Side-chain swaps in a minibinder against a Haemophilus ducreyi lipoprotein carrier

The target was the outer-membrane lipoprotein carrier protein of Haemophilus ducreyi, with this sequence: DMQSIAELQRRLEHVAQYSADFEQTVRSSKGQQIQSGRGKFQVKRPNLFRMDINAPQENVIVSDGENLWFYDPFVAQVTVNSVQNAVNGTPFVLLTSSDKQHWTQYEVTQNADTFVLKPKSAKNNLRQFDVQIDQNGLLKGFSTIERDGQTNLYRLRNITTADLSADLFKFSVPKDVEVDDQRRVKK

The starting design was a 66-residue minibinder: MKKYKVKLDIEQHLQASIIMYNYIPDLEEGSGYEEVVKILMEKVEISREKAEKVVDMYIDAIERKQ

Modelled complex:
């Protein structure tokens, strides 16, 4: 458990920044594919990431290191949380986190290059979060498994490690977009 | 313009977006409201009131794009 966490962190930290295309597959608990998607996932450690879901419906998720932004242009709405408060409900934050305390919220096991993360809290919306990452830190994919068994699989392709502009991780609220600010959450 | 504060965390928004996308065609034709509200309640584990706000938000967006 602690050895698996340490190994996963070592692999994630091995590549300080990267940009990748992804393909997303959503499957029902019975294994039927019910949706597919694609987009881009960009990381600059520590704590910076951007996920652009381009199909079938556009969504943007940005961590600027302090705040986690979710933008849905279809409905013209932005949701913002603090990164610290979002770690339990947003496994993407774990992929870029440098805070070892965030990992104590999960039971972590390893089977070869696959790491299985099961939340300790029943309040988490997910049953499981899987990460496929090799010994050189090449993140091949990750998936979420919902309580009802629905899975959301992300496969990464075309991975590049060229320097990424810090501006990619700054989010500006578009005009005429409602902001649902959830940063005043107490434990 | 109506404004909606649904009070969902980001993972719940992602789950809702996946669900709602599959129902946009039905909603465009004026059907599927109760079905998708129930699905949101069960899968996202939110109240009927929150689920209805999500669906209403999508219906308003659909109408704006027509």
């Amino acid at each position: 458990d602690m050895q698996s966490i340490a190994e996963l962190q070592r692999r994630l930290e091995h590549v300080a920044q990267y940009s990748a295309d992804f393909e997303q597959t959503v499957r029902s608990s019975k294994g039927q594919q019910i949706q597919s998607g694609r987009g881009k996932f960009q990381v600059k450690r520590p704590n910076l990431f951007r996920m652009d879901i381009n199909a079938p419906q556009e969504n943007v998720i940005v961590s600027d290191g302090e705040n986690l932004w979710f933008y849905d242009p279809f409905v013209a709405q932005v949701t913002v949380n603090s990164v610290q408060n979002a770690v339990n409900g947003t496994p993407f934050v774990l992929l870029t986190s440098s805070d070892k305390q965030h990992w104590t919220q999960y039971e972590v096991t390893q089977n070869a290059d696959t790491f299985v993360l099961k939340p300790k809290s029943a309040k988490n919306n997910l049953r499981q979060f899987d990460v496929q990452i090799d010994q050189n830190g090449l993140l091949k994919g990750f998936s979420t498994i919902e309580r009802d068994g629905q899975t959301n699989l992300y496969r990464l392709r075309n991975i590049t490690t060229a320097d990424l502009s810090a501006d990619l991780f700054k989010f500006s609220v578009p005009k005429d977009v409602e902001v649902d600010d959830q940063r005043r959450v107490k434990k | 313009m109506k404004k909606y504060k649904v009070k969902l965390d980001i993972e719940q928004h992602l789950q809702a977006s996946i669900i709602m996308y599959n129902y946009i065609p039905d909603l465009e034709e004026g059907s599927g409201y109760e079905e998708v509200v129930k699905i949101l309640m069960e899968k996202v584990e939110i109240s009927r009131e929150k689920a209805e706000k999500v669906v209403d938000m999508y219906i308003d967006a659909i109408e704006r794009k027509q």

At the outset, the binder's first helix lay against target strands bearing Ile61, Leu68 and Phe70, and its third helix met the target loop holding Phe74 and Val75. Its N-terminal segment ran beside target Asp180 and Gln182, while its Lys43 and Glu45 paired with target Asp148 and Arg147. All structures and binding outcomes described here came from computation, not measurement. Each variant was built on, and compared with, the best design so far, termed the incumbent.

The first swap, E45F, was predicted to boost binding. In a binder loop, Glu45 had formed a salt bridge with target Arg147, and the phenylalanine rested against that arginine instead, as aromatic rings often do. Binder Ile10 also gained contact with target Thr90. The contacts left open whether adding the ring or removing the charge mattered more. This variant became the incumbent.

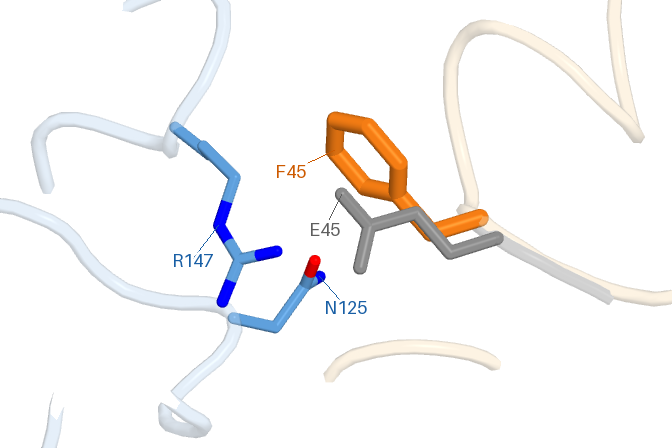
E45F beside target Asn125 and Arg147, with the old side chain gray, the new one orange and target residues blue. Throughout, dashed lines are the polar contacts of just the one model drawn; some don't hold up in repeat predictions, and the text doesn't count them.

With N22V, the modelled interface deteriorated, and the swap was dropped. Both asparagine and valine only grazed target Gln35 from the first helix, so the local contacts offered no explanation. Farther away, binder Val6 lost a backbone hydrogen bond to target Asp180.

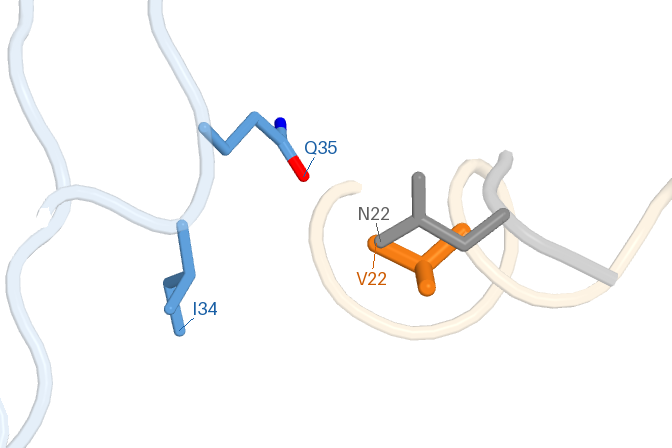
N22V near target Ile34 and Gln35.

Together, H13R, I18M and N22G were expected to help slightly. On the first helix, Arg13 kept the histidine's contact with target Phe70 and added a salt bridge to target Asp72. Binder Met18 brushed several residues where isoleucine had leaned on target Gln35, and binder Gly22 made no lasting contact. The new charge pair may have contributed, although no swap was isolated. All three were carried forward.

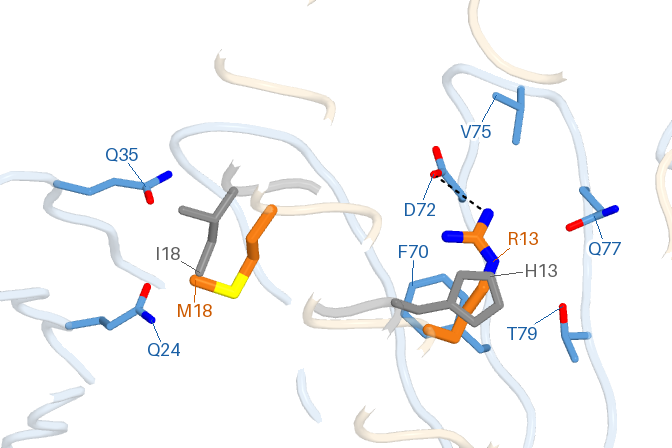
H13R and I18M among target Gln24, Gln35, Phe70 and Asp72.

The variant carrying Y21T, F45W and A61Y was predicted to bind far worse. Binder Thr21 hydrogen-bonded to target Gln57 but lacked the tyrosine's packing against Pro56 and Gln57. Binder Trp45 spread onto target Lys123 and Asn124, and binder Tyr61 bonded to the backbone of target Phe74. These gains perhaps came at the first helix's expense, since its Arg13 lost target Asp72 and its Leu14 lost target Phe70. The incumbent stood.

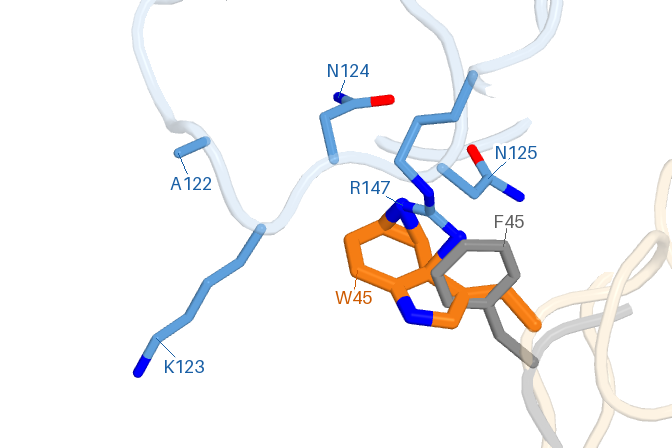
F45W alongside target Lys123, Asn124, Asn125 and Arg147.

Combining L14V, A61Q and I62V was expected to hurt, and none was kept. Binder Leu14 had reached target Ile53, Phe70 and Phe92, whereas valine met Ile61 and Phe70, possibly filling this hydrophobic patch less well. On the third helix, Gln61 added a hydrogen bond to the backbone of target Phe74, and Val62 preserved contact with that residue.

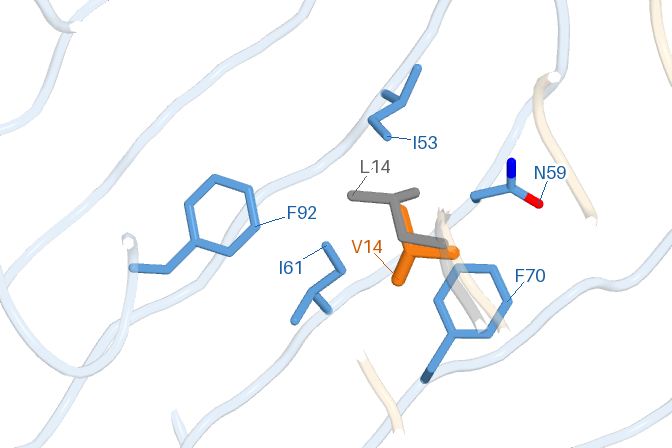
L14V facing target Ile53, Ile61, Phe70 and Phe92.

L8Q, F45Q and M57I made the design far less likely to bind, by the model. Previously, binder Leu8 had bonded through its backbone to target Gln182, Phe45 had lain against target Asn125 and Arg147, and Met57 against target Val75. The variant could not be placed reliably on the target, leaving no new contacts to interpret, and it was discarded.

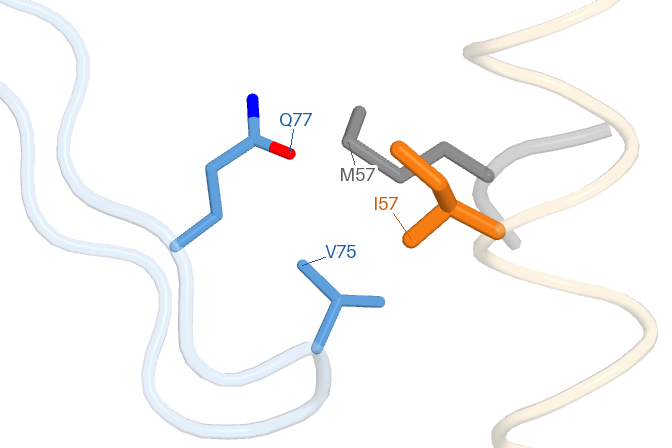
M57I with target Val75 and Gln77.

Predicted binding was essentially unchanged by Y4N, F45Y and Y58D, so the incumbent remained. Binder Asn4 lost a backbone bond to target Gln77, and Tyr45 retained only target Asn125. On the third helix, Asp58 still touched target Phe74 but gave up Val75 and the hydrogen bond to Asp72. A new salt bridge from binder Lys7 to target Asp180 may have compensated.

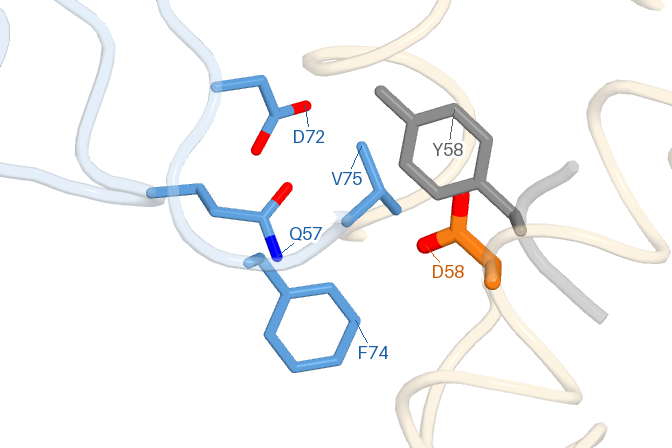
Y58D amid target Gln57, Asp72, Phe74 and Val75.

Q15I, F45G and M57T likewise left predicted binding level and were not adopted. Binder Ile15 could not reproduce the glutamine's hydrogen bond to target Glu146, Gly45 had no stable partner, and Thr57 stayed against target Val75. Although the binder shifted position, the result suggested that a ring at position 45 was dispensable.

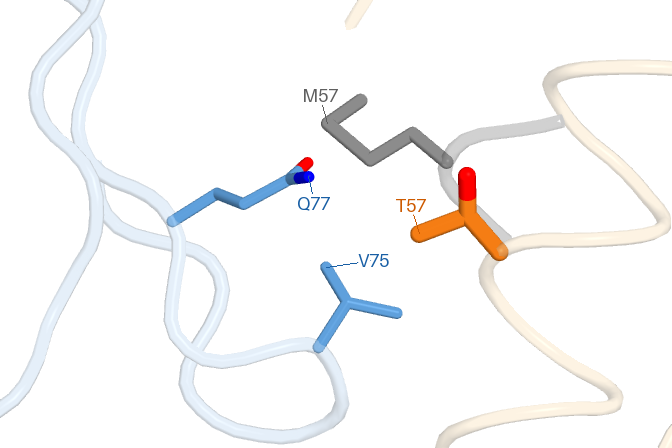
M57T next to target Val75 and Gln77.

After I10V, R13G and R64K, the modelled interface neither improved nor deteriorated. Binder Val10 kept target Leu68 and Phe70 while trading Ile61 for the strand from Thr79 to Asn81. Binder Gly13 forfeited the salt bridge to target Asp72, and Lys64 lost a marginal contact with target Val75. Gains and losses plausibly cancelled, and the incumbent was retained.

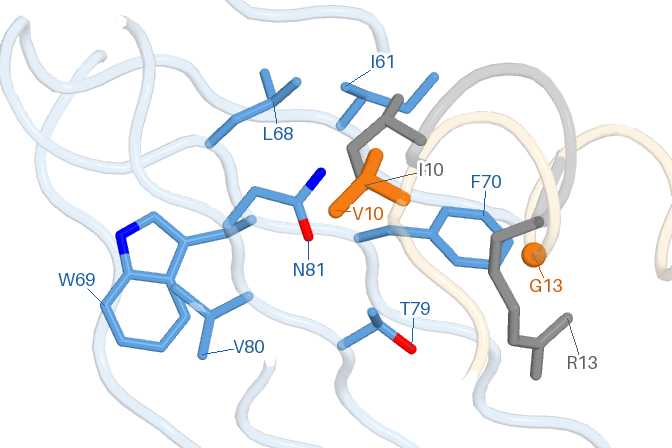
I10V and R13G opposite target Leu68, Phe70, Thr79 and Asn81.

K5Y, L8T and S17H were predicted to diminish binding greatly. The binder moved, its position 5 leaving target Asp180 for Arg147 and the stretch from Ala122 to Asn125. Binder Thr8 lacked the backbone bond to target Gln182, while His17 kept the serine's bond to target Asn59 and added one to Asp72. Displacement of the N-terminal segment may have outweighed the additions. The variant was set aside.

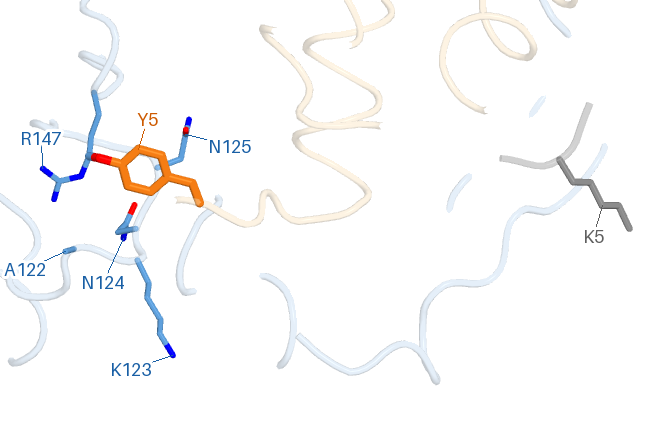
K5Y by target Ala122 to Asn125 and Arg147, with the old binder overlaid on the new pose.

With L14M, Y21A and K65H, the modelled interface improved. Binder Met14 settled against target Ile61, Leu68 and Phe70, where leucine had met Ile53, Phe70 and Phe92. Binder Ala21 kept target Gln57 but not Pro56, and His65, like the lysine before it, rested on target Phe74. Binder Ile10 also gained a backbone bond to target Gln182. Flexible methionine may have seated the first helix better, but the swaps were not tested separately. All three entered the incumbent.

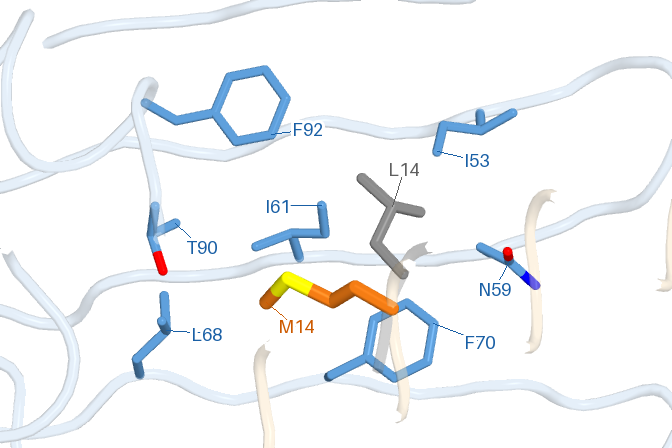
L14M among target Ile53, Ile61, Leu68, Phe70 and Phe92.

K43H was expected neither to help nor to hurt. On the second helix, lysine had formed salt bridges with target Glu146 and Asp148. Histidine hydrogen-bonded to target Asp148 and Gln150 and lay against Ser28 and Ile34, apparently an even exchange. Lysine stayed.

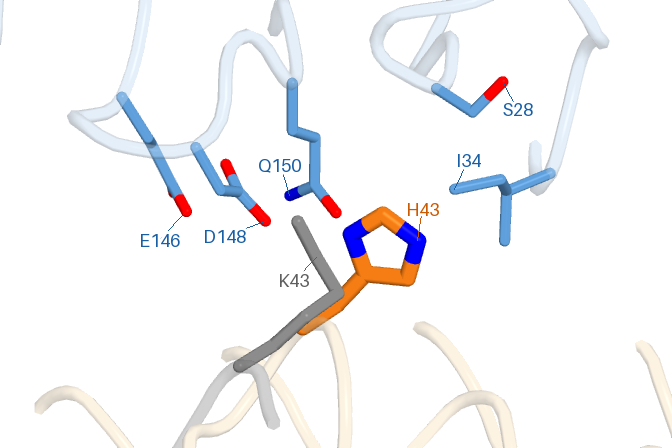
K43H with target Ser28, Ile34, Glu146, Asp148 and Gln150.

The variant with E11D, M57T and H65E was about as likely to bind as the incumbent, by the model, and did not replace it. On the first helix, Asp11 exchanged contact with target Ala86 for hydrogen bonds to Gly89 and Thr90. Losses on the third helix perhaps offset this, as Thr57 no longer reached target Gln77 and Glu65 left target Phe74.

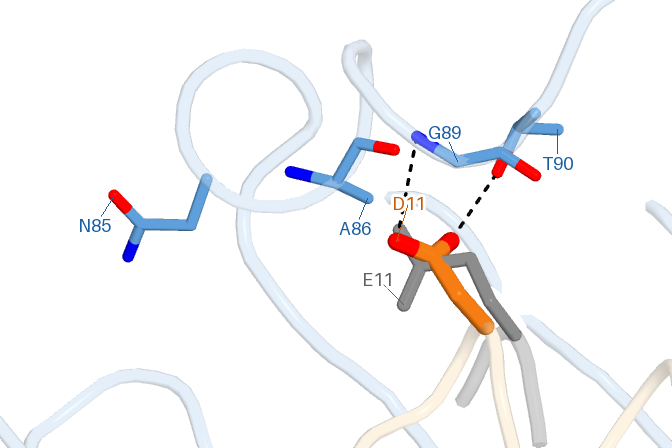
E11D near target Ala86, Gly89 and Thr90.

E11F alone gave a design predicted to bind worse, and glutamate was kept. The ring touched target Leu68, Gly89 and Thr90 as well as Ala86, so broader contact did not ensure a better prediction. Binder Glu42 also came close to target Asp148, and repulsion between these acids was one possible cost.

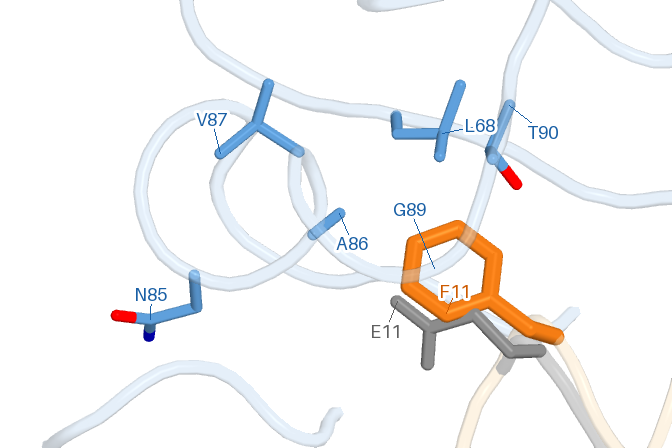
E11F against target Leu68, Ala86, Gly89 and Thr90.

Under G22H, K43N and A61M, the modelled interface deteriorated sharply. Binder His22 found no consistent partner, Asn43 lost the salt bridges to target Glu146 and Asp148, and Met61 held target Val75 but not Phe74. The binder also shifted, its Met14 parting from target Ile61. Loosening several anchors at once was a plausible cause, and the incumbent stood.

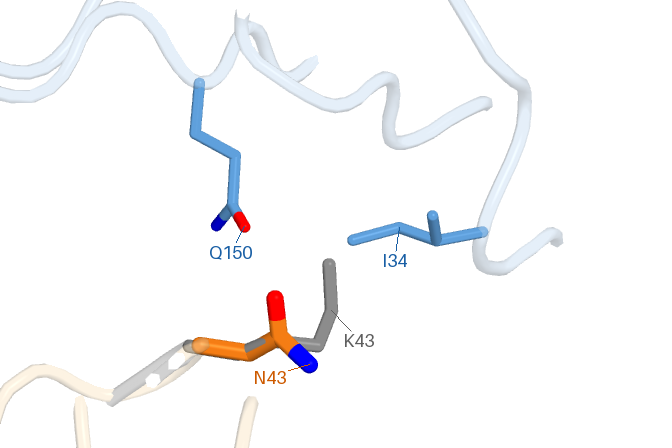
K43N beside target Ile34 and Gln150, with the old binder superposed on the new pose.

F45L made no appreciable difference to predicted binding and was not kept. By now binder Phe45 only skimmed target Asn125, and leucine lay just as lightly against target Asn125 and Arg147, consistent with a peripheral role.

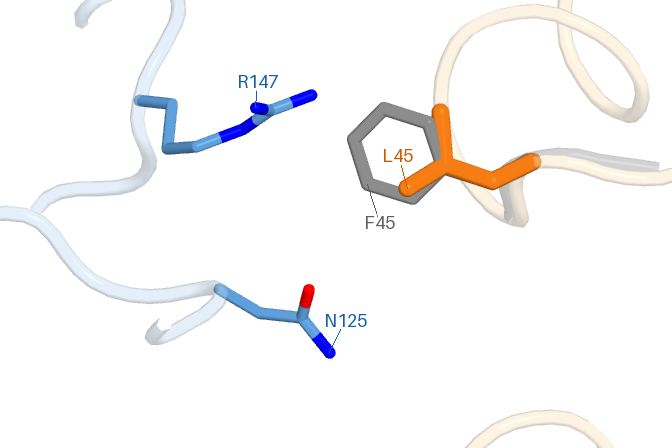
F45L next to target Asn125 and Arg147.

K7P, I10V and M18R were together predicted to be neutral, leaving the incumbent in place. Binder Pro7 grazed target Asp180 and Gln182, where lysine had been free. Position 10 kept its hydrophobic partners but moved its backbone bond from target Gln182 to Asn81. Binder Arg18 preserved the bond to target Gln35, presumably because it relied on the backbone.

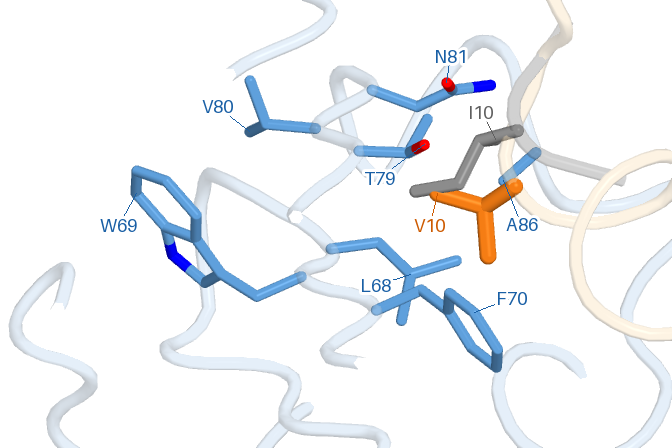
I10V facing target Leu68, Phe70, Thr79, Val80 and Asn81.

The best design carried H13R, L14M, I18M, Y21A, N22G, E45F and K65H. Its interface was modelled with confidence, and it was predicted to bind far better than the start: MKKYKVKLDIEQRMQASMIMAGYIPDLEEGSGYEEVVKILMEKVFISREKAEKVVDMYIDAIERHQ

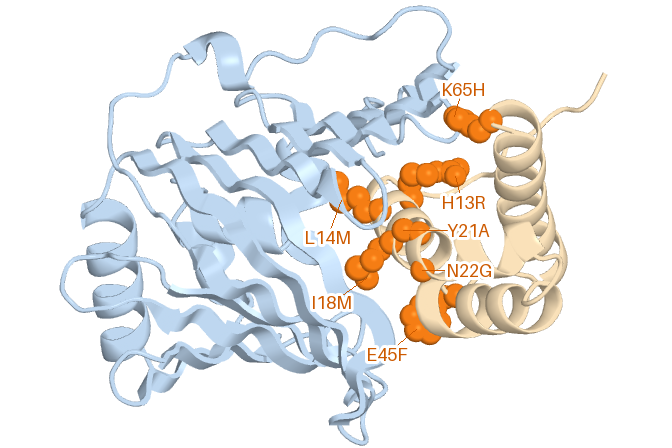
The final complex, with the target pale blue, the binder pale orange and side chains that differ from the start as orange spheres.

Overall, the predictions favored a binder that covered two hydrophobic patches. Over target Ile61, Leu68 and Phe70, they favored isoleucine or valine at binder position 10 and methionine at 14, with binder Arg13 and Ser17 supplying hydrogen bonds to target Gln77 and Asp72. Around target Phe74 and Val75, the favored arrangement used binder Met57, Tyr58, Ala61, Ile62 and His65, though threonine at 57 and aspartate at 58 were tolerated. Binder position 43 suited lysine or histidine, both able to bond with target Asp148 and Gln150, and position 45 fared better with phenylalanine than glutamate, with leucine serving about as well as the ring.

Single swaps indicated that the model disfavored valine at binder position 22 and phenylalanine at 11. Every variant that enlarged binder Ala61 or put a polar residue in place of binder Leu8 was also predicted to bind worse, although those cautions, like most of the preferences above, rested on swaps made in combination.